The target is a UspA domain-containing protein from Halobacteria.

Target sequence: MYQIVVPVDDDVDRAVAQARYVTELPGDPNEVSVIVAHAYRDTNRTTENPDEESQAVIEAINCLRDAGMAVEQRELYVPVAESILDLTADVDADAIVMSGRKRSPTGKALFGSVTQSVVLDATVPVTVVSVE

Starting minibinder sequence: SKVTITADLTPDSVTFRWKAKDLKKARKYLGDGLDIFQKVLAKYDFSDDSITTVQLDPGKGELIITLKSENQAKLLKELKDEVIKKSEDWFKNN

Here is the predicted structure of the unmutated complex.
């Protein structure tokens, strides 16, 4: 079973781009297991009902399951980059698929700081998908 | 050379591959390659439907970057030439 960690934030377009990339990987989707890891919206989360889903998470999970992949969800903690790396080690994942930024007005960076840290510190392959 | 770069150009995409032989230093070297790509890319205005993927595999000492942008062959070639030149110049001196 090929295990992929897919950290998503609340941006639907980025989450769908990550999910689509994973569904387009070569091989049998029955051999792929995906963990959709949600970036915590933490400071607004004061309720006893923490399982409220973002639309980005819903769309990513739907996309992956419609392609025939096994999908589960995990919550990330702060610092987010450390949480992604810990999760990756904990589940012995084979790969990480991150999102990049939308086009920057200054053009100075392809990624945000979380994605940059994960790309540089991971012990497994990291793919970053950036859409304009 | 500590880091080699190659590129494959098609009418609709360019794929860059950096390879670092010293795996202990691979993260640093490949991070430099990624920084060069980002700085050069910022100079170009590719179409709204372009897609960039970046794959860094520290265990293989590889950085692979693909930019897909349909019908942009001239811009893709200019990007390819500049990224290769800047990368080779950087790693010759470092």
């Amino acid at each position: 079973m090929y295990q992929i960690v897919v950290p998503v934030d609340d941006d639907v377009d980025r989450a769908v781009a990550q999910a689509r990339y994973v569904t387009e990987l070569p091989g049998d989707p029955n051999e792929v297991s995906v963990i959709v890891a949600h970036a915590y919206r933490d400071t607004n989360r004061t309720t006893e009902n923490p399982d409220e889903e973002s639309q980005a998470v819903i769309e990513a999970i739907n996309c992956l399951r419609d392609a025939g992949m096994a999908v589960e969800q995990r919550e990330l903690y702060v610092p987010v980059a450390e949480s992604i790396l810990d999760l990756t080690a904990d589940v012995d994942a084979d790969a990480i698929v991150m999102s990049g930024r939308k086009r920057s007005p200054t053009g100075k960076a392809l990624f945000g700081s979380v994605t940059q840290s994960v790309v540089l510190d991971a012990t497994v392959p990291v793919t970053v998908v950036s859409v304009e | 050379s500590k880091v080699t770069i190659t590129a494959d150009l098609t009418p609709d995409s360019v794929t860059f591959r950096w390879k670092a032989k010293d795996l202990k230093k691979a993260r640093k070297y490949l991070g430099d390659g990624l920084d060069i790509f980002q700085k050069v890319l910022a100079k170009y205005d590719f179409s709204d439907d372009s897609i960039t993927t970046v794959q860094l595999d520290p265990g293989k000492g590889e950085l692979i970057i693909t930019l897909k942008s349909e019908n942009q062959a001239k811009l893709l070639k200019e990007l390819k030439d500049e990224v290769i030149k800047k990368s080779e110049d950087w790693f010759k001196n470092n």

All structures and outcomes here are computed predictions about the binding interface, not measurements.

## Positions 27 and 53

Where does a binder with tyrosine in place of Arg27 and methionine in place of Thr53 stand against the starting sequence? Behind it in predicted binding, so the start remains the parent sequence.

In the binder's first helix, Arg27 hydrogen-bonds to the backbone of target Leu120 and Ala122, whereas tyrosine only rests against Leu120. On its third strand, methionine turns a faint contact with target Tyr21 into firmer packing. Either mutation could be responsible.

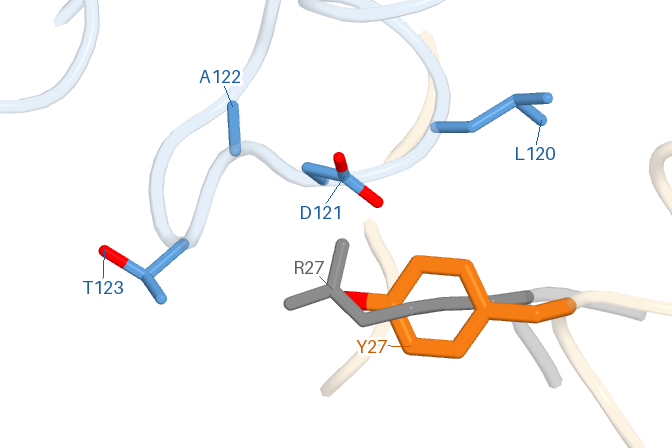
Tyrosine (new, orange) in place of Arg27 (old, gray), with target Leu120 to Thr123 in blue. These views use one predicted model apiece and draw its polar contacts as dashes; some don't hold up in repeat predictions, and the text doesn't count them.

## Positions 52 and 57

Would you regret ordering histidine in place of Thr52 and methionine in place of Asp57? Probably; predicted binding gets worse.

Histidine still hydrogen-bonds to target Ser130, but without threonine's backbone pairing, and methionine gives up aspartate's contact with target Pro125. Binder Leu56 also loses its backbone bond to target Val126, suggesting that the paired strands fit less well.

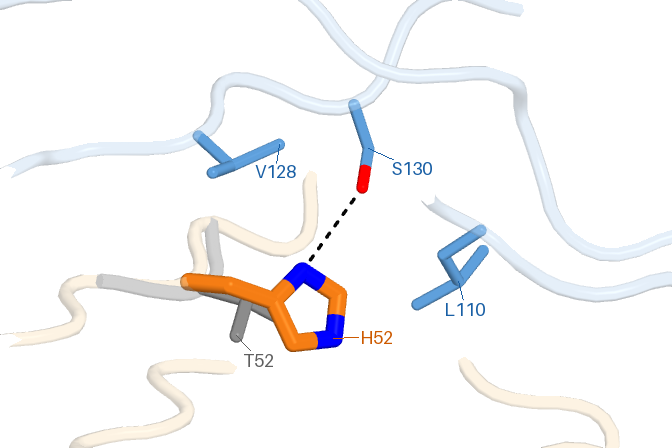
Histidine in place of Thr52 near target Leu110, Val128 and Ser130, with the old binder laid onto the new pose.

## Positions 38 and 51

What do lysine in place of Gln38 and serine in place of Ile51 do to the interaction? Nothing notable in the prediction, and neither is kept.

Like glutamine, lysine leans from the helix onto target Leu110, but it trades a hydrogen bond to that residue's backbone for one to target Gln116, perhaps an even exchange. Strand position 51 only grazes the target either way.

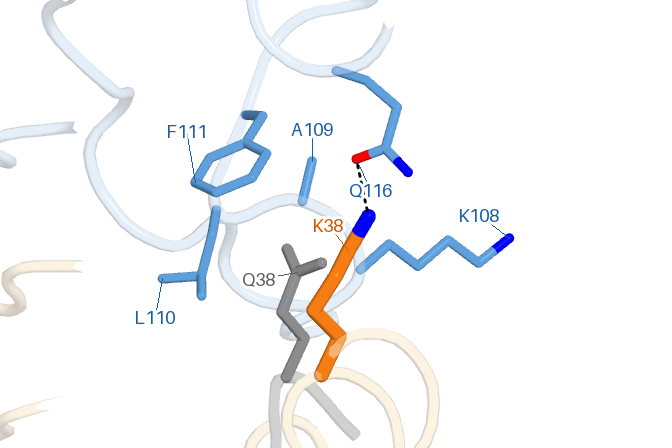
Lysine in place of Gln38, with target Leu110, Phe111 and Gln116.

## Positions 38 and 54

Is tryptophan in place of both Gln38 and Val54 harmful or helpful? Very harmful, the prediction says.

Trp38 loses the hydrogen bond to target Leu110. Trp54 keeps valine's backbone pairing and contact with target Phe111, and also presses on target Val119 and Val128. Farther along the strand, contacts with target Tyr21 and Pro125 disappear, so the added bulk may disturb the fit.

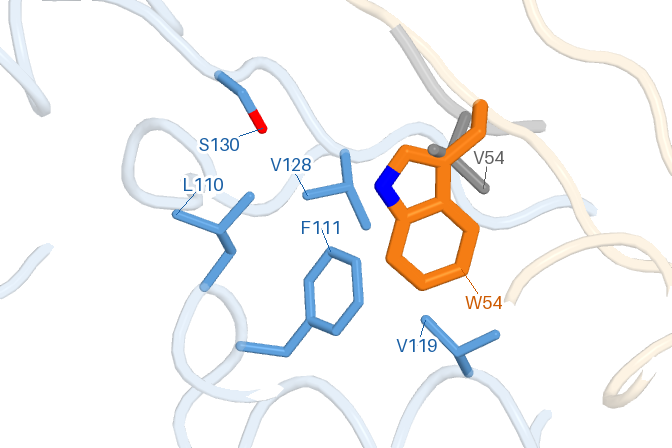
Tryptophan in place of Val54, with target Phe111, Val119 and Val128.

## Positions 33 and 50

How does a variant with alanine in place of Gly33 and phenylalanine in place of Ser50 compare with the parent sequence? About level in predicted binding, and it is set aside.

Helix position 33 makes no lasting contact either way. On the strand, phenylalanine settles against target Lys102 and Ser130. Binder Asp45 gains a salt bridge to target Arg103, but binder Val54 loses its backbone pairing, so gains and losses may cancel.

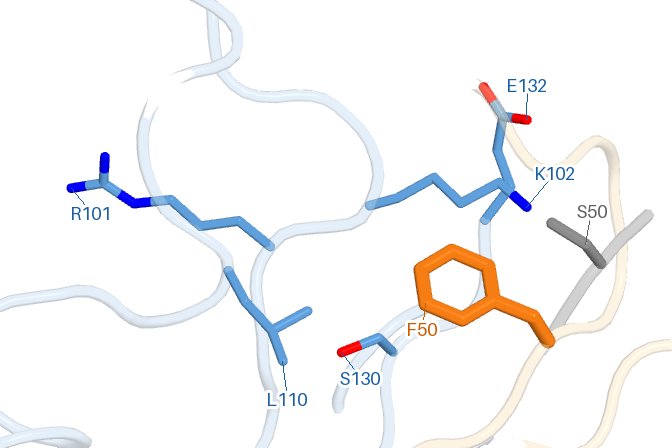
Phenylalanine in place of Ser50, with target Lys102, Ser130 and Glu132.

## Positions 38 and 53

Would phenylalanine in place of Gln38 and tryptophan in place of Thr53 be an order to regret? Very likely; computed binding is far worse.

Phenylalanine meets target Ala109, abandoning glutamine's packing and hydrogen bond with target Leu110. Tryptophan lies against target Tyr21 and Val129, which threonine only brushed. Large rings may suit one or both sites poorly despite making contact.

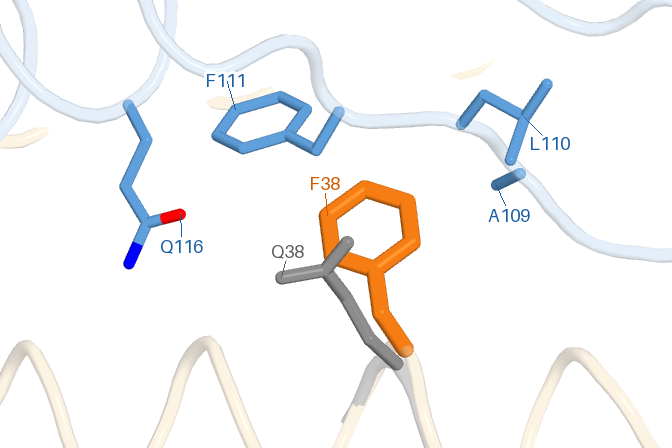
Phenylalanine in place of Gln38, with target Ala109 and Leu110.

## Positions 27 and 51

What happens to the interaction with proline in place of Arg27 and serine in place of Ile51? It is predicted to hold, and the parent sequence stays.

Proline keeps none of arginine's contacts with target Leu120 to Ala122, while position 51 remains marginal. Arginine's hydrogen bonds therefore seem dispensable here.

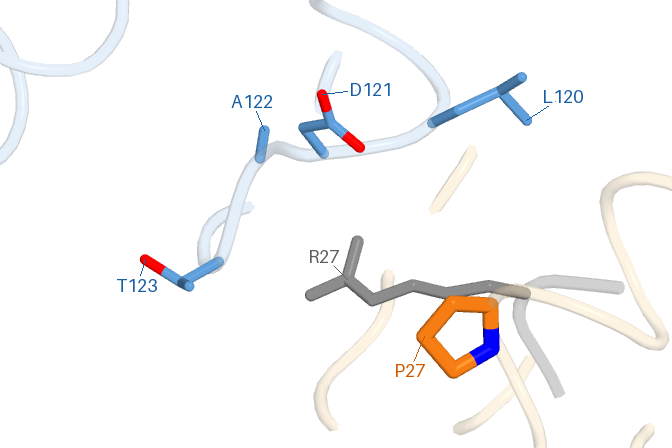
Proline in place of Arg27, with target Leu120 to Thr123.

## Positions 27 and 48

Do methionine in place of Arg27 and asparagine in place of Asp48 harm or help? They apparently harm predicted binding.

Methionine touches target Leu120 without arginine's hydrogen bonds, and asparagine, in a binder loop, makes closer contact with target Glu132. Since the proline variant tolerates losing the same bonds, these contacts do not explain the decline.

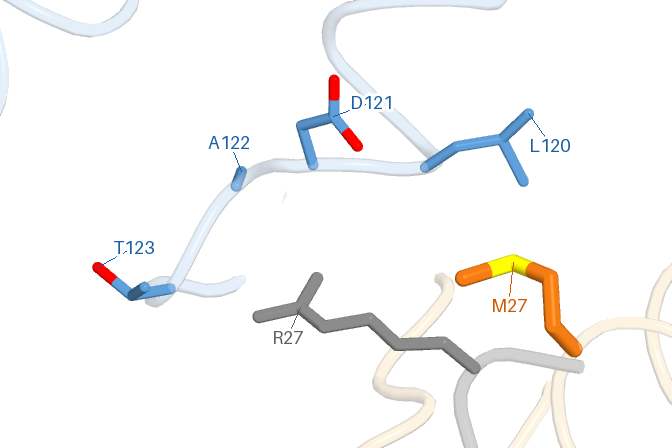
Methionine in place of Arg27, with target Leu120 to Thr123.

## Positions 27 and 41

Where do glutamine in place of Arg27 and aspartate in place of Leu41 put the binder? Ahead in predicted binding, and this variant becomes the parent sequence.

Glutamine's neutral amide preserves the hydrogen bonds to the backbone of target Leu120 and Ala122. Farther along the helix, where leucine had no stable contact, aspartate forms a salt bridge with target Arg103. Either mutation could supply the gain, which comes despite binder Gln38 losing its hydrogen bond.

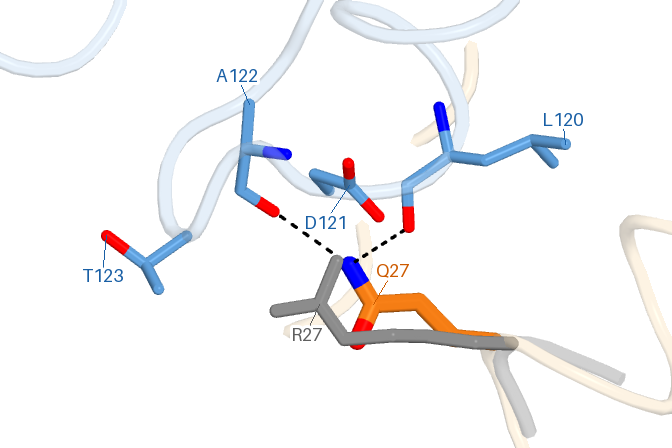
Glutamine in place of Arg27, with target Leu120 to Thr123.

## Positions 41 and 55

Would you regret choosing tyrosine in place of Asp41 and threonine in place of Gln55? No, predicted binding improves, and both join Gln27 in the parent sequence.

Tyrosine gives up the salt bridge and finds no steady partner. Threonine stays against target Thr127 and hydrogen-bonds to it, where glutamine bonded to target Tyr21. Binder Leu23 and Gln38 gain packing against target Thr123 and Ala109, respectively. Threonine's preference for strands may help, though its effect is not isolated.

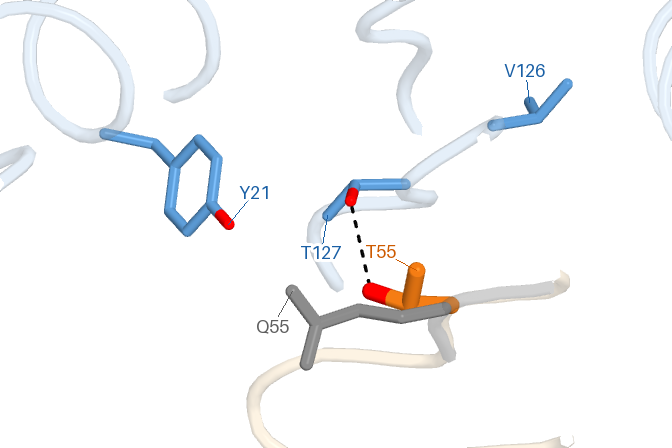
Threonine in place of Gln55, with target Tyr21, Val126 and Thr127.

## Positions 23 and 56

What do phenylalanine in place of Leu23 and asparagine in place of Leu56 do to the interaction? They are predicted to loosen it greatly.

In the helix, phenylalanine loses leucine's contact with target Thr123. Asparagine keeps the strand pairing and even hydrogen-bonds to the backbone of target Val119, but setting a polar amide against that hydrophobic side chain may be costly.

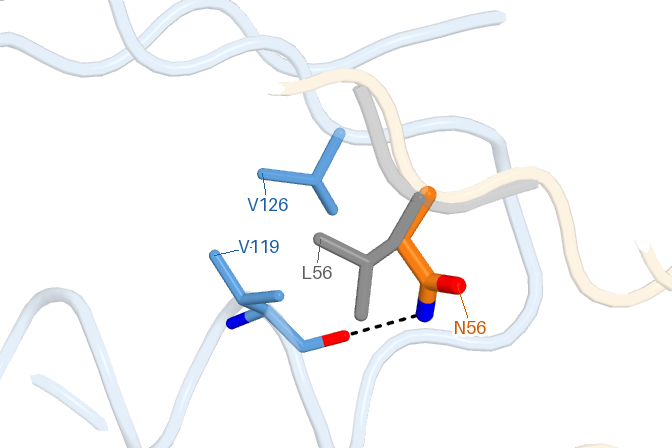
Asparagine in place of Leu56, with target Val119 and Val126.

## Positions 27 and 38

Are lysine in place of Gln27 and valine in place of Gln38 harmful or helpful? Together, very harmful to modelled binding.

Lysine hydrogen-bonds to the target backbone at Leu120 and Asp121, where glutamine used Asp121 and Ala122. Gln38, in this parent sequence, again both packs against and bonds to target Leu110, which valine scarcely reaches. The binder shifts, perhaps partly because valine is too short.

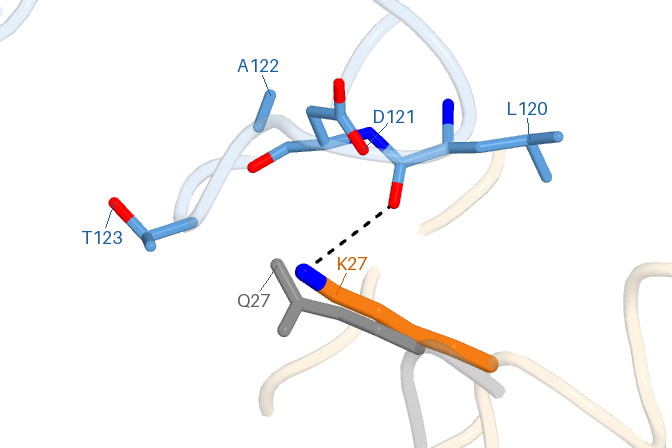
Lysine in place of Gln27, with target Leu120 to Thr123.

## Positions 34 and 55

Where does a variant with valine in place of Leu34 and glycine in place of Thr55 stand? Far behind the parent sequence in predicted binding.

Valine still reaches target Phe111 from the helix, but glycine loses threonine's packing and hydrogen bond with target Thr127, and the binder moves. A more flexible strand or a smaller hydrophobic side chain could be the cause.

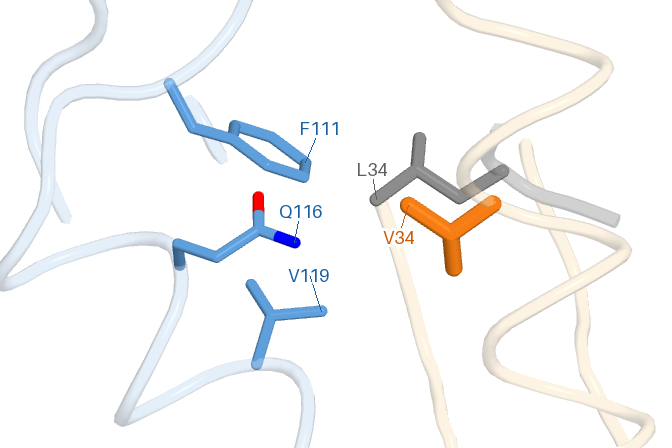
Valine in place of Leu34, with target Phe111, Gln116 and Val119.

## Positions 54 and 55

Is tyrosine in place of Val54, with leucine in place of Thr55, something you would regret ordering? Probably; predicted binding falls sharply.

The binder shifts, losing valine's hold on target Phe111 and Val128 and threonine's on target Thr127. Tyrosine lands on target Val124 and Pro125, while leucine makes only glancing contacts. As with tryptophan, position 54 may lack room for a ring.

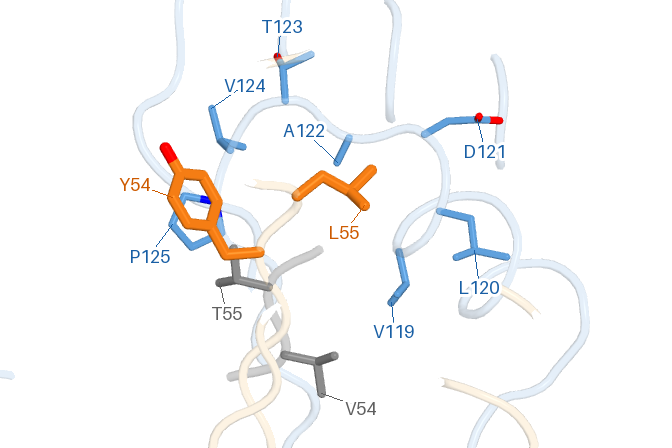
Tyrosine in place of Val54 and leucine in place of Thr55 near target Val119 to Pro125, with the old binder laid onto the new pose.

## Positions 42 and 56

How do histidine in place of Ala42 and isoleucine in place of Leu56 affect the interaction? It becomes much looser in the prediction.

Helix position 42 still skims target Gly107, and isoleucine retains leucine's contacts with target Val119 and Val126, so local contacts explain little. Branching nearer the backbone might alter the fit, since binder Leu23 and Gln27 lose contacts with the target's Asp121 to Thr123.

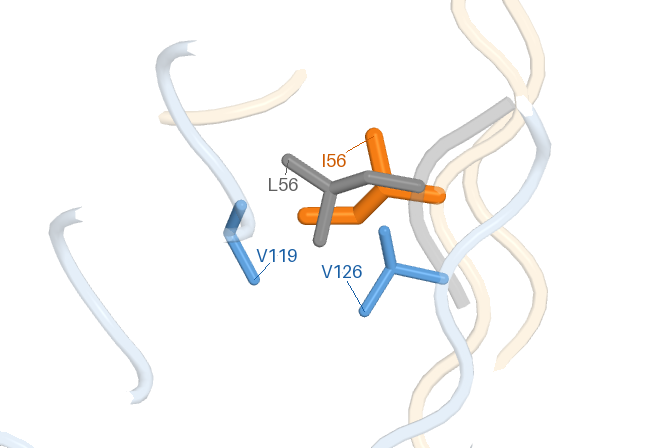
Isoleucine in place of Leu56, with target Val119 and Val126.

## Positions 38 and 53 again

Is leucine in place of Gln38, with isoleucine in place of Thr53, harmful or helpful? Neither, by prediction, so the parent sequence stays.

Leucine touches target Leu110 without glutamine's hydrogen bond, suggesting that reach matters more. Isoleucine keeps the packing against target Tyr21, though not Thr127 or Val129, and shares threonine's strand-favoring branched shape.

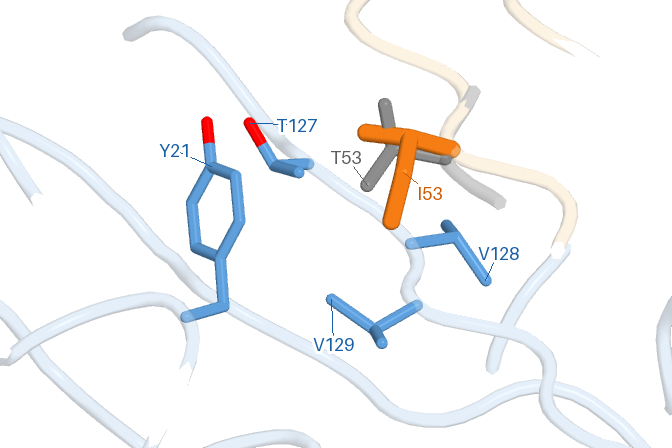
Isoleucine in place of Thr53, with target Tyr21, Thr127 and Val129.

## Positions 27 and 53 again

Where do lysine in place of Gln27 and tryptophan in place of Thr53 leave the binder? Far behind the parent sequence in computed binding.

Lysine loses glutamine's hydrogen bonds to the target backbone. Tryptophan contacts target Tyr21 and Val129 but no longer Thr127. Each mutation also appears in another much poorer variant, so neither can be singled out.

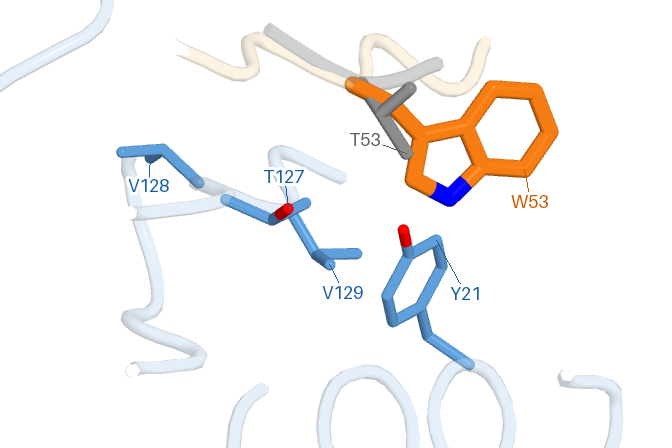
Tryptophan in place of Thr53, with target Tyr21, Thr127 and Val129.

## Positions 53 and 56

Would you be sorry to order serine in place of Thr53 and valine in place of Leu56? Probably; binding is expected to be far worse.

Serine loses threonine's packing against target Tyr21, Thr127 and Val129. Valine keeps leucine's contacts with target Val119 and Val126. Both mutations remove a carbon, which may leave the strand less snugly packed.

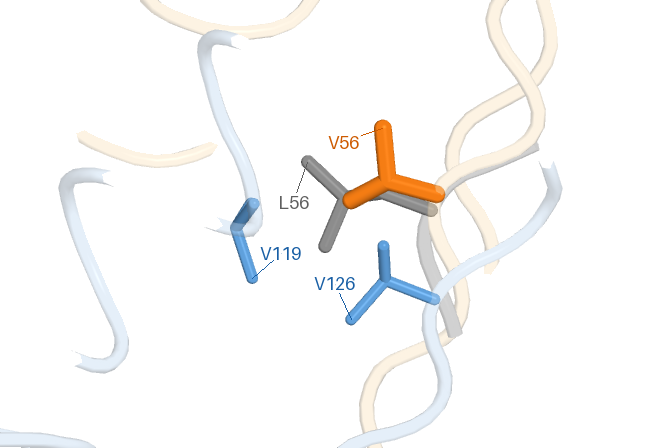
Valine in place of Leu56, with target Val119 and Val126.

## Positions 50 and 55

What do tyrosine in place of Ser50 and tryptophan in place of Thr55 do to the interaction? They loosen it severely, according to the prediction.

Tyrosine, like serine, hardly meets the target. Tryptophan leaves target Thr127 for Pro125, giving up threonine's hydrogen bond. An earlier variant tolerates a ring at position 50, which makes tryptophan the likelier cause without proving it.

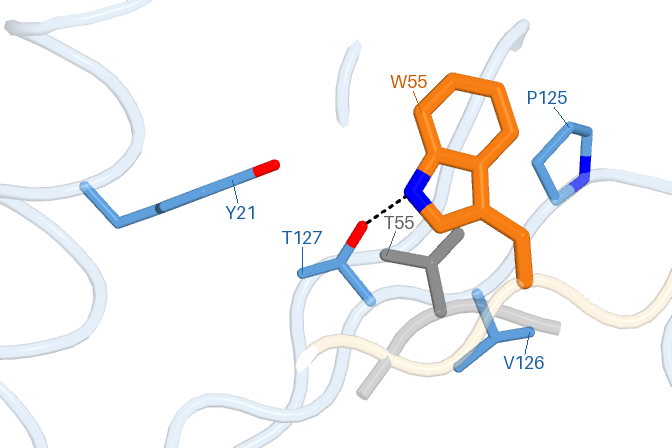
Tryptophan in place of Thr55, with target Tyr21, Pro125 and Thr127.

## What the target wants

The best variant carries glutamine in place of Arg27, tyrosine in place of Leu41 and threonine in place of Gln55. Its interface is confidently modelled, and its predicted binding is far better than the start's.

Final sequence: SKVTITADLTPDSVTFRWKAKDLKKAQKYLGDGLDIFQKVYAKYDFSDDSITTVTLDPGKGELIITLKSENQAKLLKELKDEVIKKSEDWFKNN

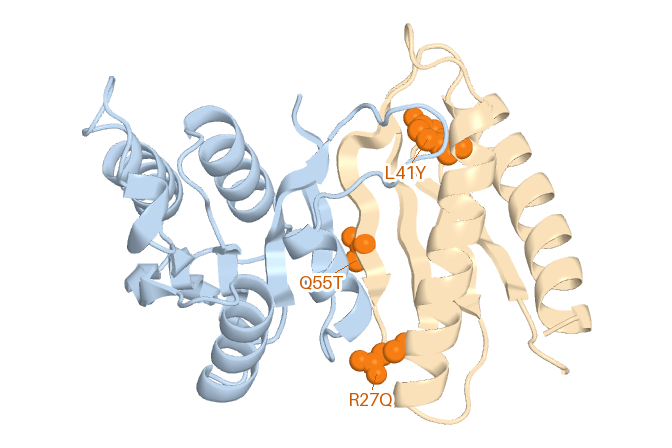
The final complex, with the target pale blue, the binder pale orange and side chains that differ from the start as orange spheres.

The predictions favor a binder strand whose residues 52, 54 and 56 pair backbone to backbone with target Ser130, Val128 and Val126. Along it, they favor compact valine at 54 against target Phe111, leucine at 56 against target Val119, threonine at 55 bonding to target Thr127, and threonine or isoleucine at 53 beside target Tyr21.

From the binder's helix, hydrophobic Leu23, Leu34 and Phe37 cover target Thr123, Phe111 and Leu110, respectively. Position 38 appears to need a nonaromatic side chain long enough to reach target Leu110, such as glutamine, leucine or lysine. Glutamine is favored at 27, bonding to the target backbone, while a salt bridge from 41 seems optional.

Because the mutations come in pairs, these individual preferences are inferences. The predictions disfavor variants with aromatic rings at binder positions 38 or 53 to 55, those that shorten 38, 53 or 55 to valine, serine or glycine, respectively, and those that replace Leu56, even with its close relatives.